Student: The binder covers a patch of strands and loops on a cupin domain-containing protein from an Armatimonadota bacterium. It is a nanobody, and both chains are numbered sequentially.

Target: MAKISIDSLVEFGDTFVRKNLADIPELQMNLVTLPAGQSLPAHNANSNVRLLVLQGELTVDVAGDMITLGVHEMADTTTGTPMQIMNKSAVDTAFLVIKTPNPES

Starting nanobody: QVQLVESGGGLVQVGGSLRLSCVVSGSEFSFYDVGWYRQAPGKRREMVADISHQGDLKYAGSVKGRFTISRDNAKKTSYLQMNNVKPEDTGVYYCRLGLLNSYWGQGTQVTVSS

In silico complex, binder last:
């Protein structure tokens, strides 16, 4: 049994940072930090994805629907759904990307 | 659509050098971690070298000091410089991009002859 302090892992740089928190067949969990104004490339979801915002604000395009997530708000999408994760705000944003099942196992 | 094309493989003599290239299209390359992997017949695919989107480098112990990974974000290309090659370097070499998803090329064959 191990405790993970997510706050201690949050690290902002000149570009996004990704840190793995869990990597088992049933679940992949990554902590992502995304600087103000940066957007990640669009892609198709390779698993069932949940995004949970820990600090800041995230804008997500889910199959053409623009969704804004603040602290402790969550969005989910299913495998194959086109999506883009963006930080269109003026503040650095940290969020979890949770995938079930783990697409890399 | 993200596409990866490896090239530069072929036959090389023991002790020789070879440079592999991985050209990426269909996305903004600068966001991706880039890795080179290899697979010899009957063996598992193994990591050879990795260069993160932030420029951090990792190498497998078996190639450290002999291989160099680099990236040119303007050309959307990663290079694997293979120097002082050994027979155990023979295999199919794959380029991997990692971000939220992972993407793989089709591979390029490297054969080290004595």
């Amino acid at each position: 049994m191990a405790k993970i302090s997510i706050d201690s892992l949050v690290e902002f740089g000149d570009t996004f940072v990704r840190k793995n928190l869990a990597d088992i067949p049933e679940l992949q969990m990554n902590l992502v930090t995304l600087p103000a104004g940066q957007s990640l490339p669009a892609h198709n979801a390779n698993s069932n994805v949940r995004l949970l915002v820990l600090q800041g604000e995230l804008t997500v395009d889910v199959a053409g629907d623009m969704i804004t997530l603040g602290v402790h708000e969550m969005a989910d999408t299913t495998t194959g759904t086109p999506m883009q994760i963006m930080n269109k705000s003026a503040v650095d944003t940290a969020f979890l990307v949770i995938k079930t099942p783990n697409p890399e196992s | 659509q993200v596409q990866l094309v490896e090239s530069g493989g072929g036959l090389v003599q023991v002790g020789g050098s070879l440079r592999l290239s991985c050209v990426v299209s269909g996305s903004e390359f600068s966001f991706y971690d880039v890795g080179w992997y290899r697979q010899a017949p009957g063996k598992r695919r193994e990591m050879v070298a990795d260069i993160s989107h932030q420029g951090d480098l990792k190498y497998a112990g078996s190639v450290k000091g002999r291989f160099t990974i680099s990236r040119d974000n303007a050309k959307k290309t990663s290079y694997l410089q293979m120097n002082n090659v050994k027979p155990e370097d023979t295999g199919v070499y794959y380029c991997r991009l990692g971000l939220l998803n992972s993407y793989w090329g089709q591979g390029t064959q490297v054969t080290v002859s004595s």

Tutor: All structures and binding effects here are model predictions, so experiments might show something different. Each trial is compared with the reference, the best design up to that point.

Student: First come F31W and Q54N. The binder's F31, in CDR1, rests against the target's F16, Q38, L40 and P41, while Q54, in CDR2, grazes T15, F16 and V17. Good idea or bad idea?

Tutor: Bad idea; predicted binding drops sharply, and no reliable pose emerges. Tryptophan may be too bulky for that spot, but either substitution could be responsible.

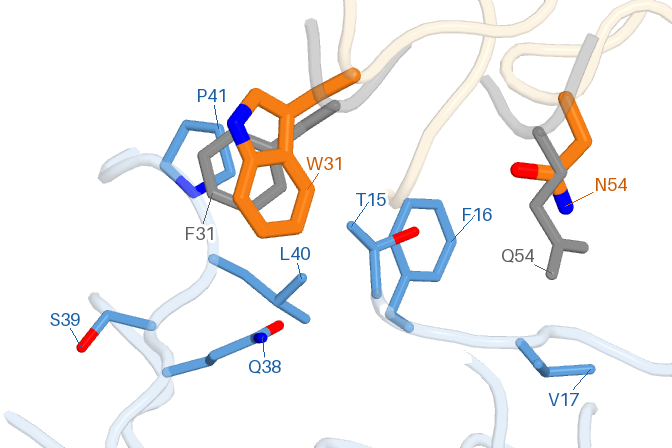
F31W and Q54N near the target's T15 to V17 and Q38 to P41, with old side chains gray, new ones orange and target residues blue. These views use one predicted model apiece and draw its polar contacts as dashes; the text goes by what most predictions agree on, which may be fewer bonds.

Student: The binder's E28, in CDR1, has no lasting contact with the target. Is E28D an improvement or a regression?

Tutor: Neither; it is predicted to perform on par. Aspartate keeps the charge and also stays clear of the target. The reference keeps E28.

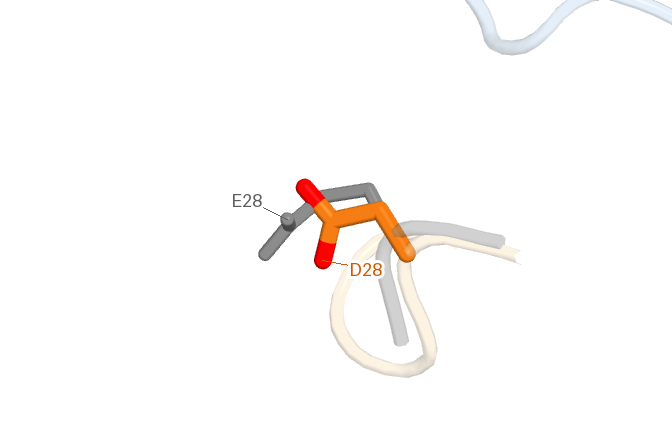
E28D, with no target residue near enough to draw.

Student: Next door, the binder's S27 just brushes the target's P41. Is S27T predicted to bind less well?

Tutor: No, better binding is predicted, and this becomes the reference. Threonine still only brushes P41, but the binder's Q54 now sits against the target's T15, and its L100 against L40. The branched side chain may settle the loop, though its own contacts don't explain the gain.

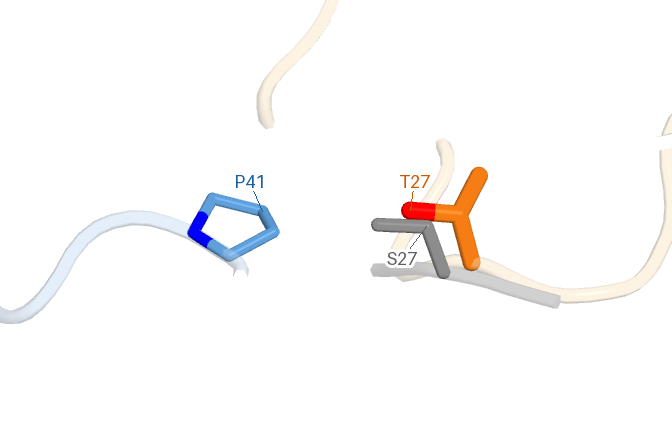
S27T beside the target's P41.

Student: Now F31M with D33N. F31 has its mostly hydrophobic patch, and the binder's D33, also in CDR1, forms a salt bridge with the target's R18. Is the pair expected to make a weaker binder?

Tutor: Yes, a much weaker one in the prediction. Methionine keeps the target's F16, L40 and P41 but loses Q38, and asparagine makes no stable contact. Losing the charge pair, the aromatic ring or both could account for it.

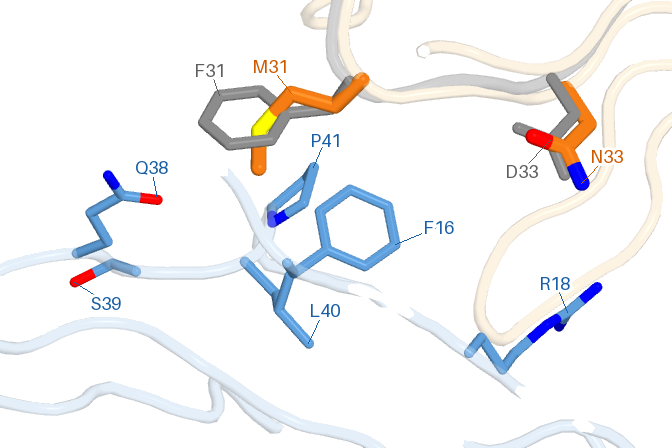
F31M and D33N with the target's F16, R18 and Q38 to P41.

Student: The binder's Y32 lightly touches the target's P41. Its N101, in CDR3, lies against H43 and N46 and hydrogen-bonds to N46 and the backbone of N44. How about Y32W with N101H?

Tutor: A bad idea, with a steep fall in predicted binding and no dependable placement on the target. Both side chains grow, so crowding is plausible, but I can't say at which position.

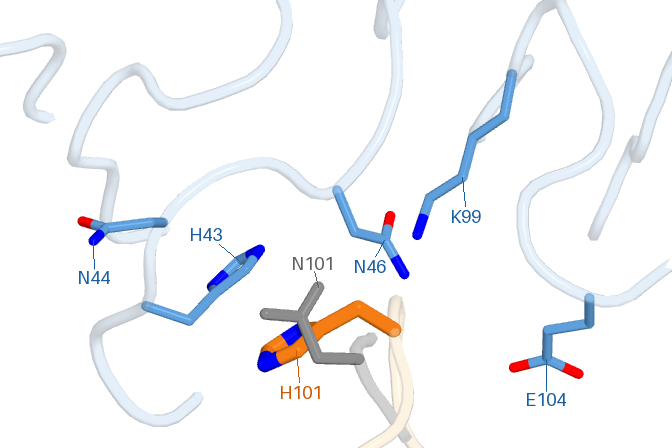
N101H among the target's H43, N44, N46, K99 and E104.

Student: In CDR2, the binder's H53 leans on the target's F16 and hydrogen-bonds to its backbone. Is H53L an improvement or a regression?

Tutor: A large predicted regression, leaving the pose uncertain. Leucine offers a hydrophobic surface, but its side chain cannot hydrogen-bond. The target's F16 seems to favor a flat ring that can also pair with its backbone.

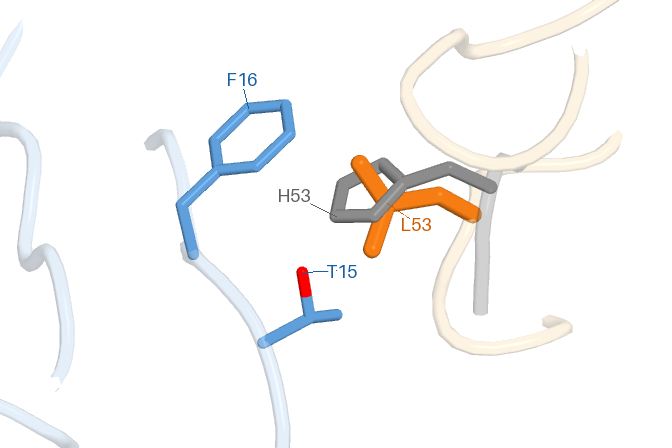
H53L next to the target's T15 and F16.

Student: Back to the binder's F31, nestled against the target's F16, Q38, L40 and P41. Is F31R alone expected to bind less well?

Tutor: Yes, the predicted binding is far weaker, and no convincing complex forms. Arginine brings a charge to a largely nonpolar patch, which is probably costly. With just one substitution, this result does point to position 31.

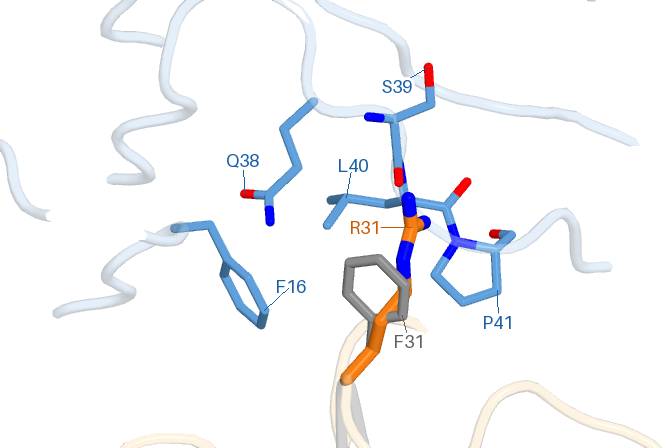
F31R, laid onto the reference's pose, with the target's F16 and Q38 to P41.

Student: The binder's S102, in CDR3, hydrogen-bonds to the target's E104. Can you tell me whether S102A weakens the predicted binding?

Tutor: Not weaker, just about equivalent in the model. Alanine touches E104 without the hydrogen bond, suggesting that this bond adds little, perhaps because water can replace it. The reference keeps serine.

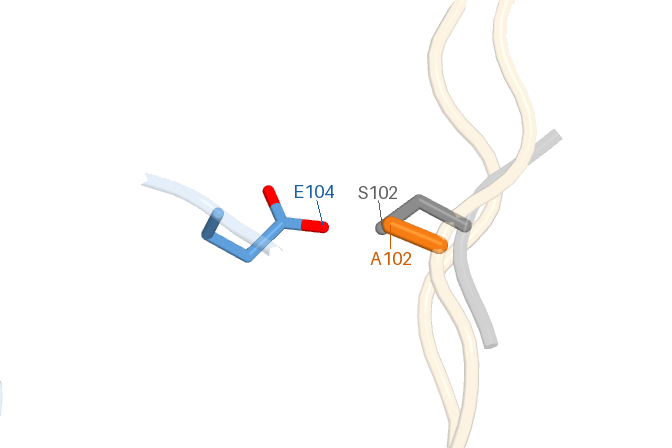
S102A beside the target's E104.

Student: What about N101K, replacing the binder's asparagine that contacts the target's H43, N44 and N46? Good idea or bad?

Tutor: Bad; computed binding falls a long way, and the binder finds no trustworthy pose. Lysine may be too long for the space, and its charge may sit poorly near the target's K99.

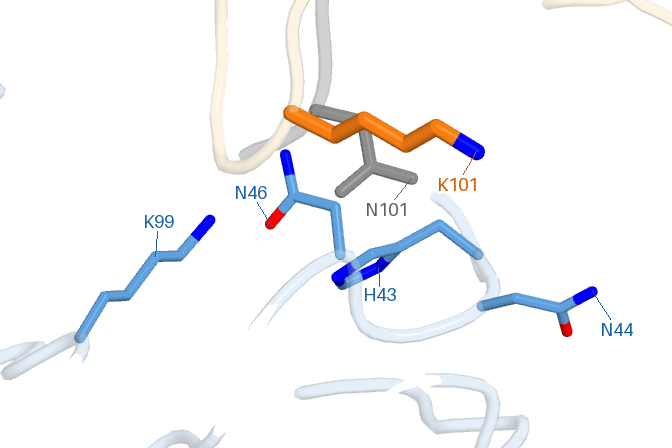
N101K with the target's H43, N44, N46 and K99.

Student: The binder's G98, in CDR3, makes only glancing contact with the target's R18. Is G98D an improvement or a regression?

Tutor: A predicted improvement, and the new reference. Aspartate forms a salt bridge with R18, which the binder's D33 already engages. It also comes close to the target's negatively charged E104, but the attraction apparently outweighs that repulsion.

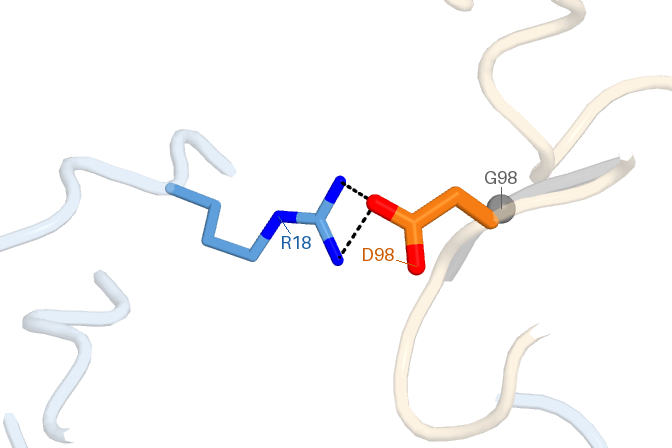
G98D next to the target's R18.

Student: Next, R96K with N101A. The binder's R96, in CDR3, has a salt bridge to the target's E104, and N101 still contacts H43 and hydrogen-bonds to N44 and N46. Is this variant predicted to bind less well?

Tutor: No, better binding is predicted, so both substitutions join the reference. Lysine keeps the salt bridge, alanine retains only the H43 contact, and the binder's Q54 loses its packing with the target's T15. These contacts don't explain the gain, and neither substitution can take sole credit. Still, asparagine's hydrogen bonds look dispensable here. Given the histidine and lysine variants, small size may matter more at 101.

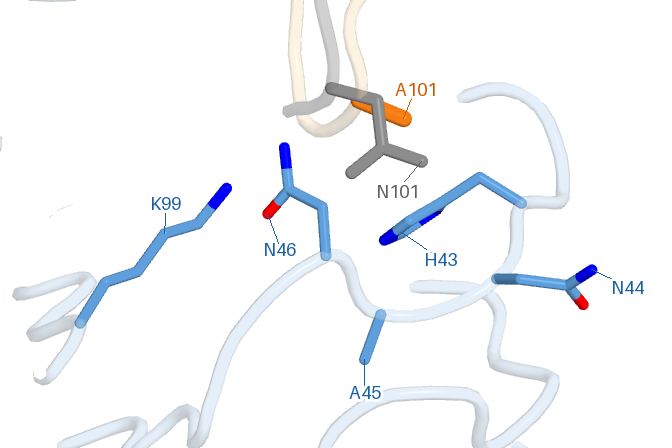
N101A with the target's H43 to N46 and K99.

Student: The binder's S102 still hydrogen-bonds to the target's E104. Is S102Y expected to make it a weaker binder?

Tutor: No, the two are predicted to be roughly equivalent, so serine stays. Tyrosine lies against the target's P103 and E104 and hydrogen-bonds to its Q28, while the binder's D98 gains a backbone hydrogen bond with R18. Extra contacts need not help: serine, alanine and tyrosine fare alike, suggesting a tolerant position.

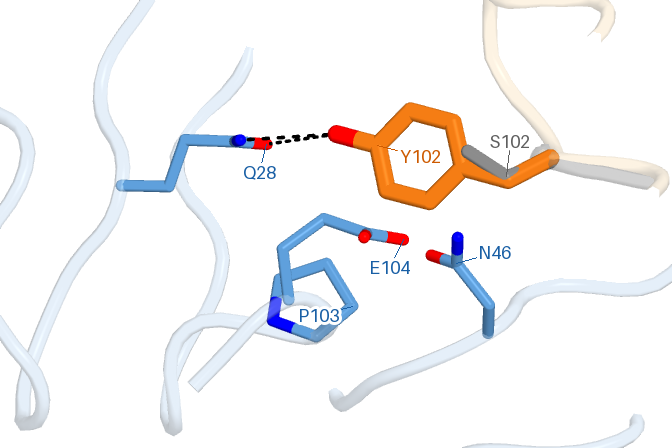
S102Y with the target's Q28, N46, P103 and E104.

Student: The binder's Y103, at the end of CDR3, only skims the target's H43. Is Y103A a good idea?

Tutor: No, predicted binding drops. The new alanine has no persistent target contact, and the binder's A101 shifts from the target's H43 to N46. Tyrosine may therefore support the shape of CDR3 despite touching so little of the target.

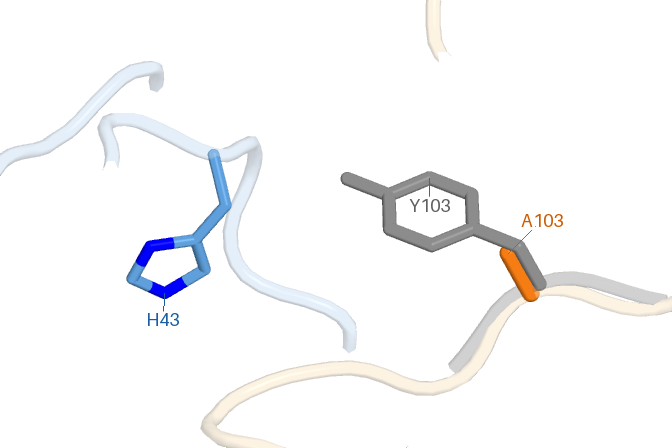
Y103A near the target's H43.

Student: Now H53F with D98Q. The binder's H53 contacts the target's F16 and its backbone, while D98 pairs with R18 and sits near E104. Improvement or regression?

Tutor: A severe predicted regression, with no well-defined pose. Phenylalanine keeps a ring but, like leucine, lacks a hydrogen-bonding side chain, and glutamine gives up the charge that suits R18. Either loss could matter, and this trial cannot separate them.

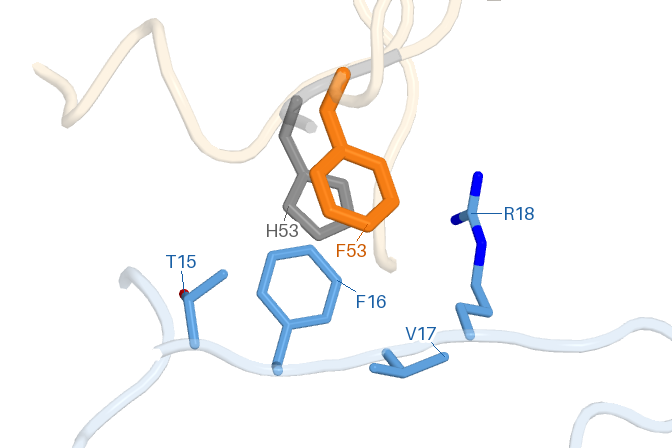
H53F with the target's T15, F16, V17 and R18.

Student: The binder's L100, in CDR3, fits against the target's L40, H43 and I85, with a backbone hydrogen bond to the target's K99. Is L100T expected to bind less well?

Tutor: Yes, the predicted binding is weaker. Threonine keeps the backbone bond and the H43 contact, even adding a hydrogen bond to H43, but no longer reaches L40 or I85. The new polar bond apparently cannot make up for the lost hydrophobic contact.

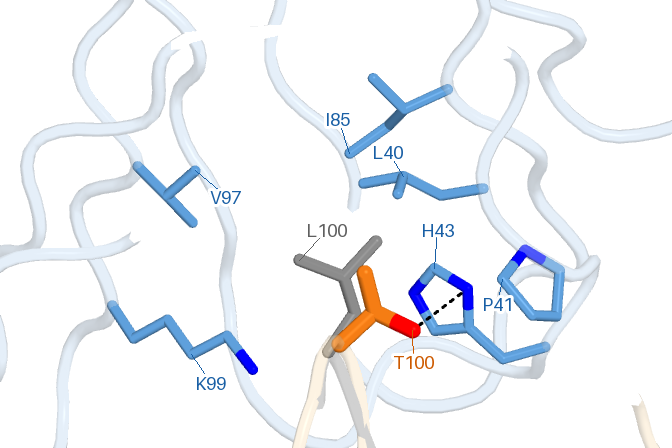
L100T among the target's L40, P41, H43, I85, V97 and K99.

Student: The binder's L99 lies against the target's F16 and P41 and makes a backbone hydrogen bond with R18. I wonder whether L99K weakens the computed binding.

Tutor: Yes, greatly, by the prediction, and the pose becomes unreliable. Lysine likely puts a positive charge against nonpolar rings and close to the target's positive R18, echoing F31R on the same patch.

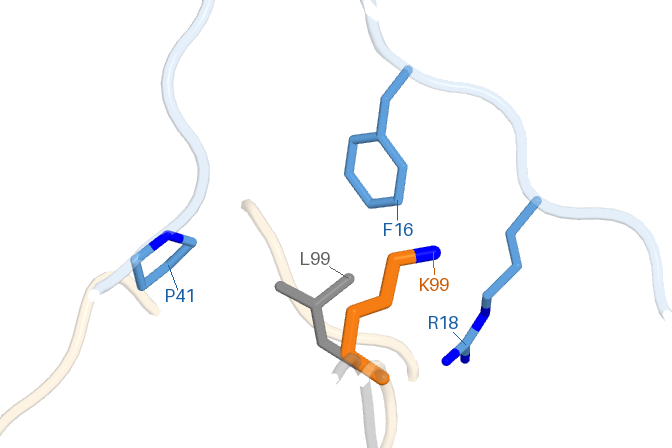
L99K, laid onto the reference's pose, with the target's F16, R18 and P41.

Student: Which design is best overall?

Tutor: The one carrying S27T, R96K, G98D and N101A. It is predicted to bind far better than the starting nanobody, with a confidently modelled interface.

Final nanobody: QVQLVESGGGLVQVGGSLRLSCVVSGTEFSFYDVGWYRQAPGKRREMVADISHQGDLKYAGSVKGRFTISRDNAKKTSYLQMNNVKPEDTGVYYCKLDLLASYWGQGTQVTVSS

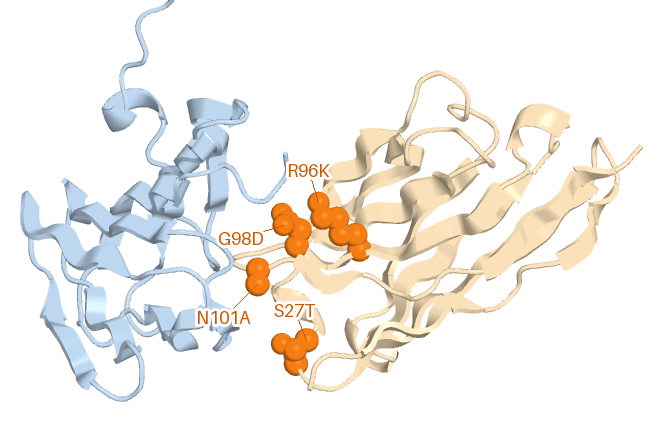
The final complex, with the target pale blue, the binder pale orange and side chains that differ from the start as orange spheres.

Student: So what does this target want from a binder?

Tutor: The predictions favor a hydrophobic core: binder F31 and L99 against the target's F16 and P41, and L100 reaching its L40 and I85. Around that core, they favor histidine at binder position 53 to bond with the target's F16 backbone, and aspartates at 33 and 98 facing its R18. Binder position 96 stays positive opposite the target's E104, with lysine in the best design.

Elsewhere on the binder, they favor a small residue at 101, and threonine at 27 and tyrosine at 103, both probably for indirect reasons. Position 102 accepts varied side chains, and 28 takes either acidic residue.

The changes to avoid are positive charges at 31 or 99, a long or bulky residue at 101, a short polar one at 100, and loss of the hydrogen bond at 53. Neutralizing either aspartate also looks risky, though that evidence comes only from paired substitutions.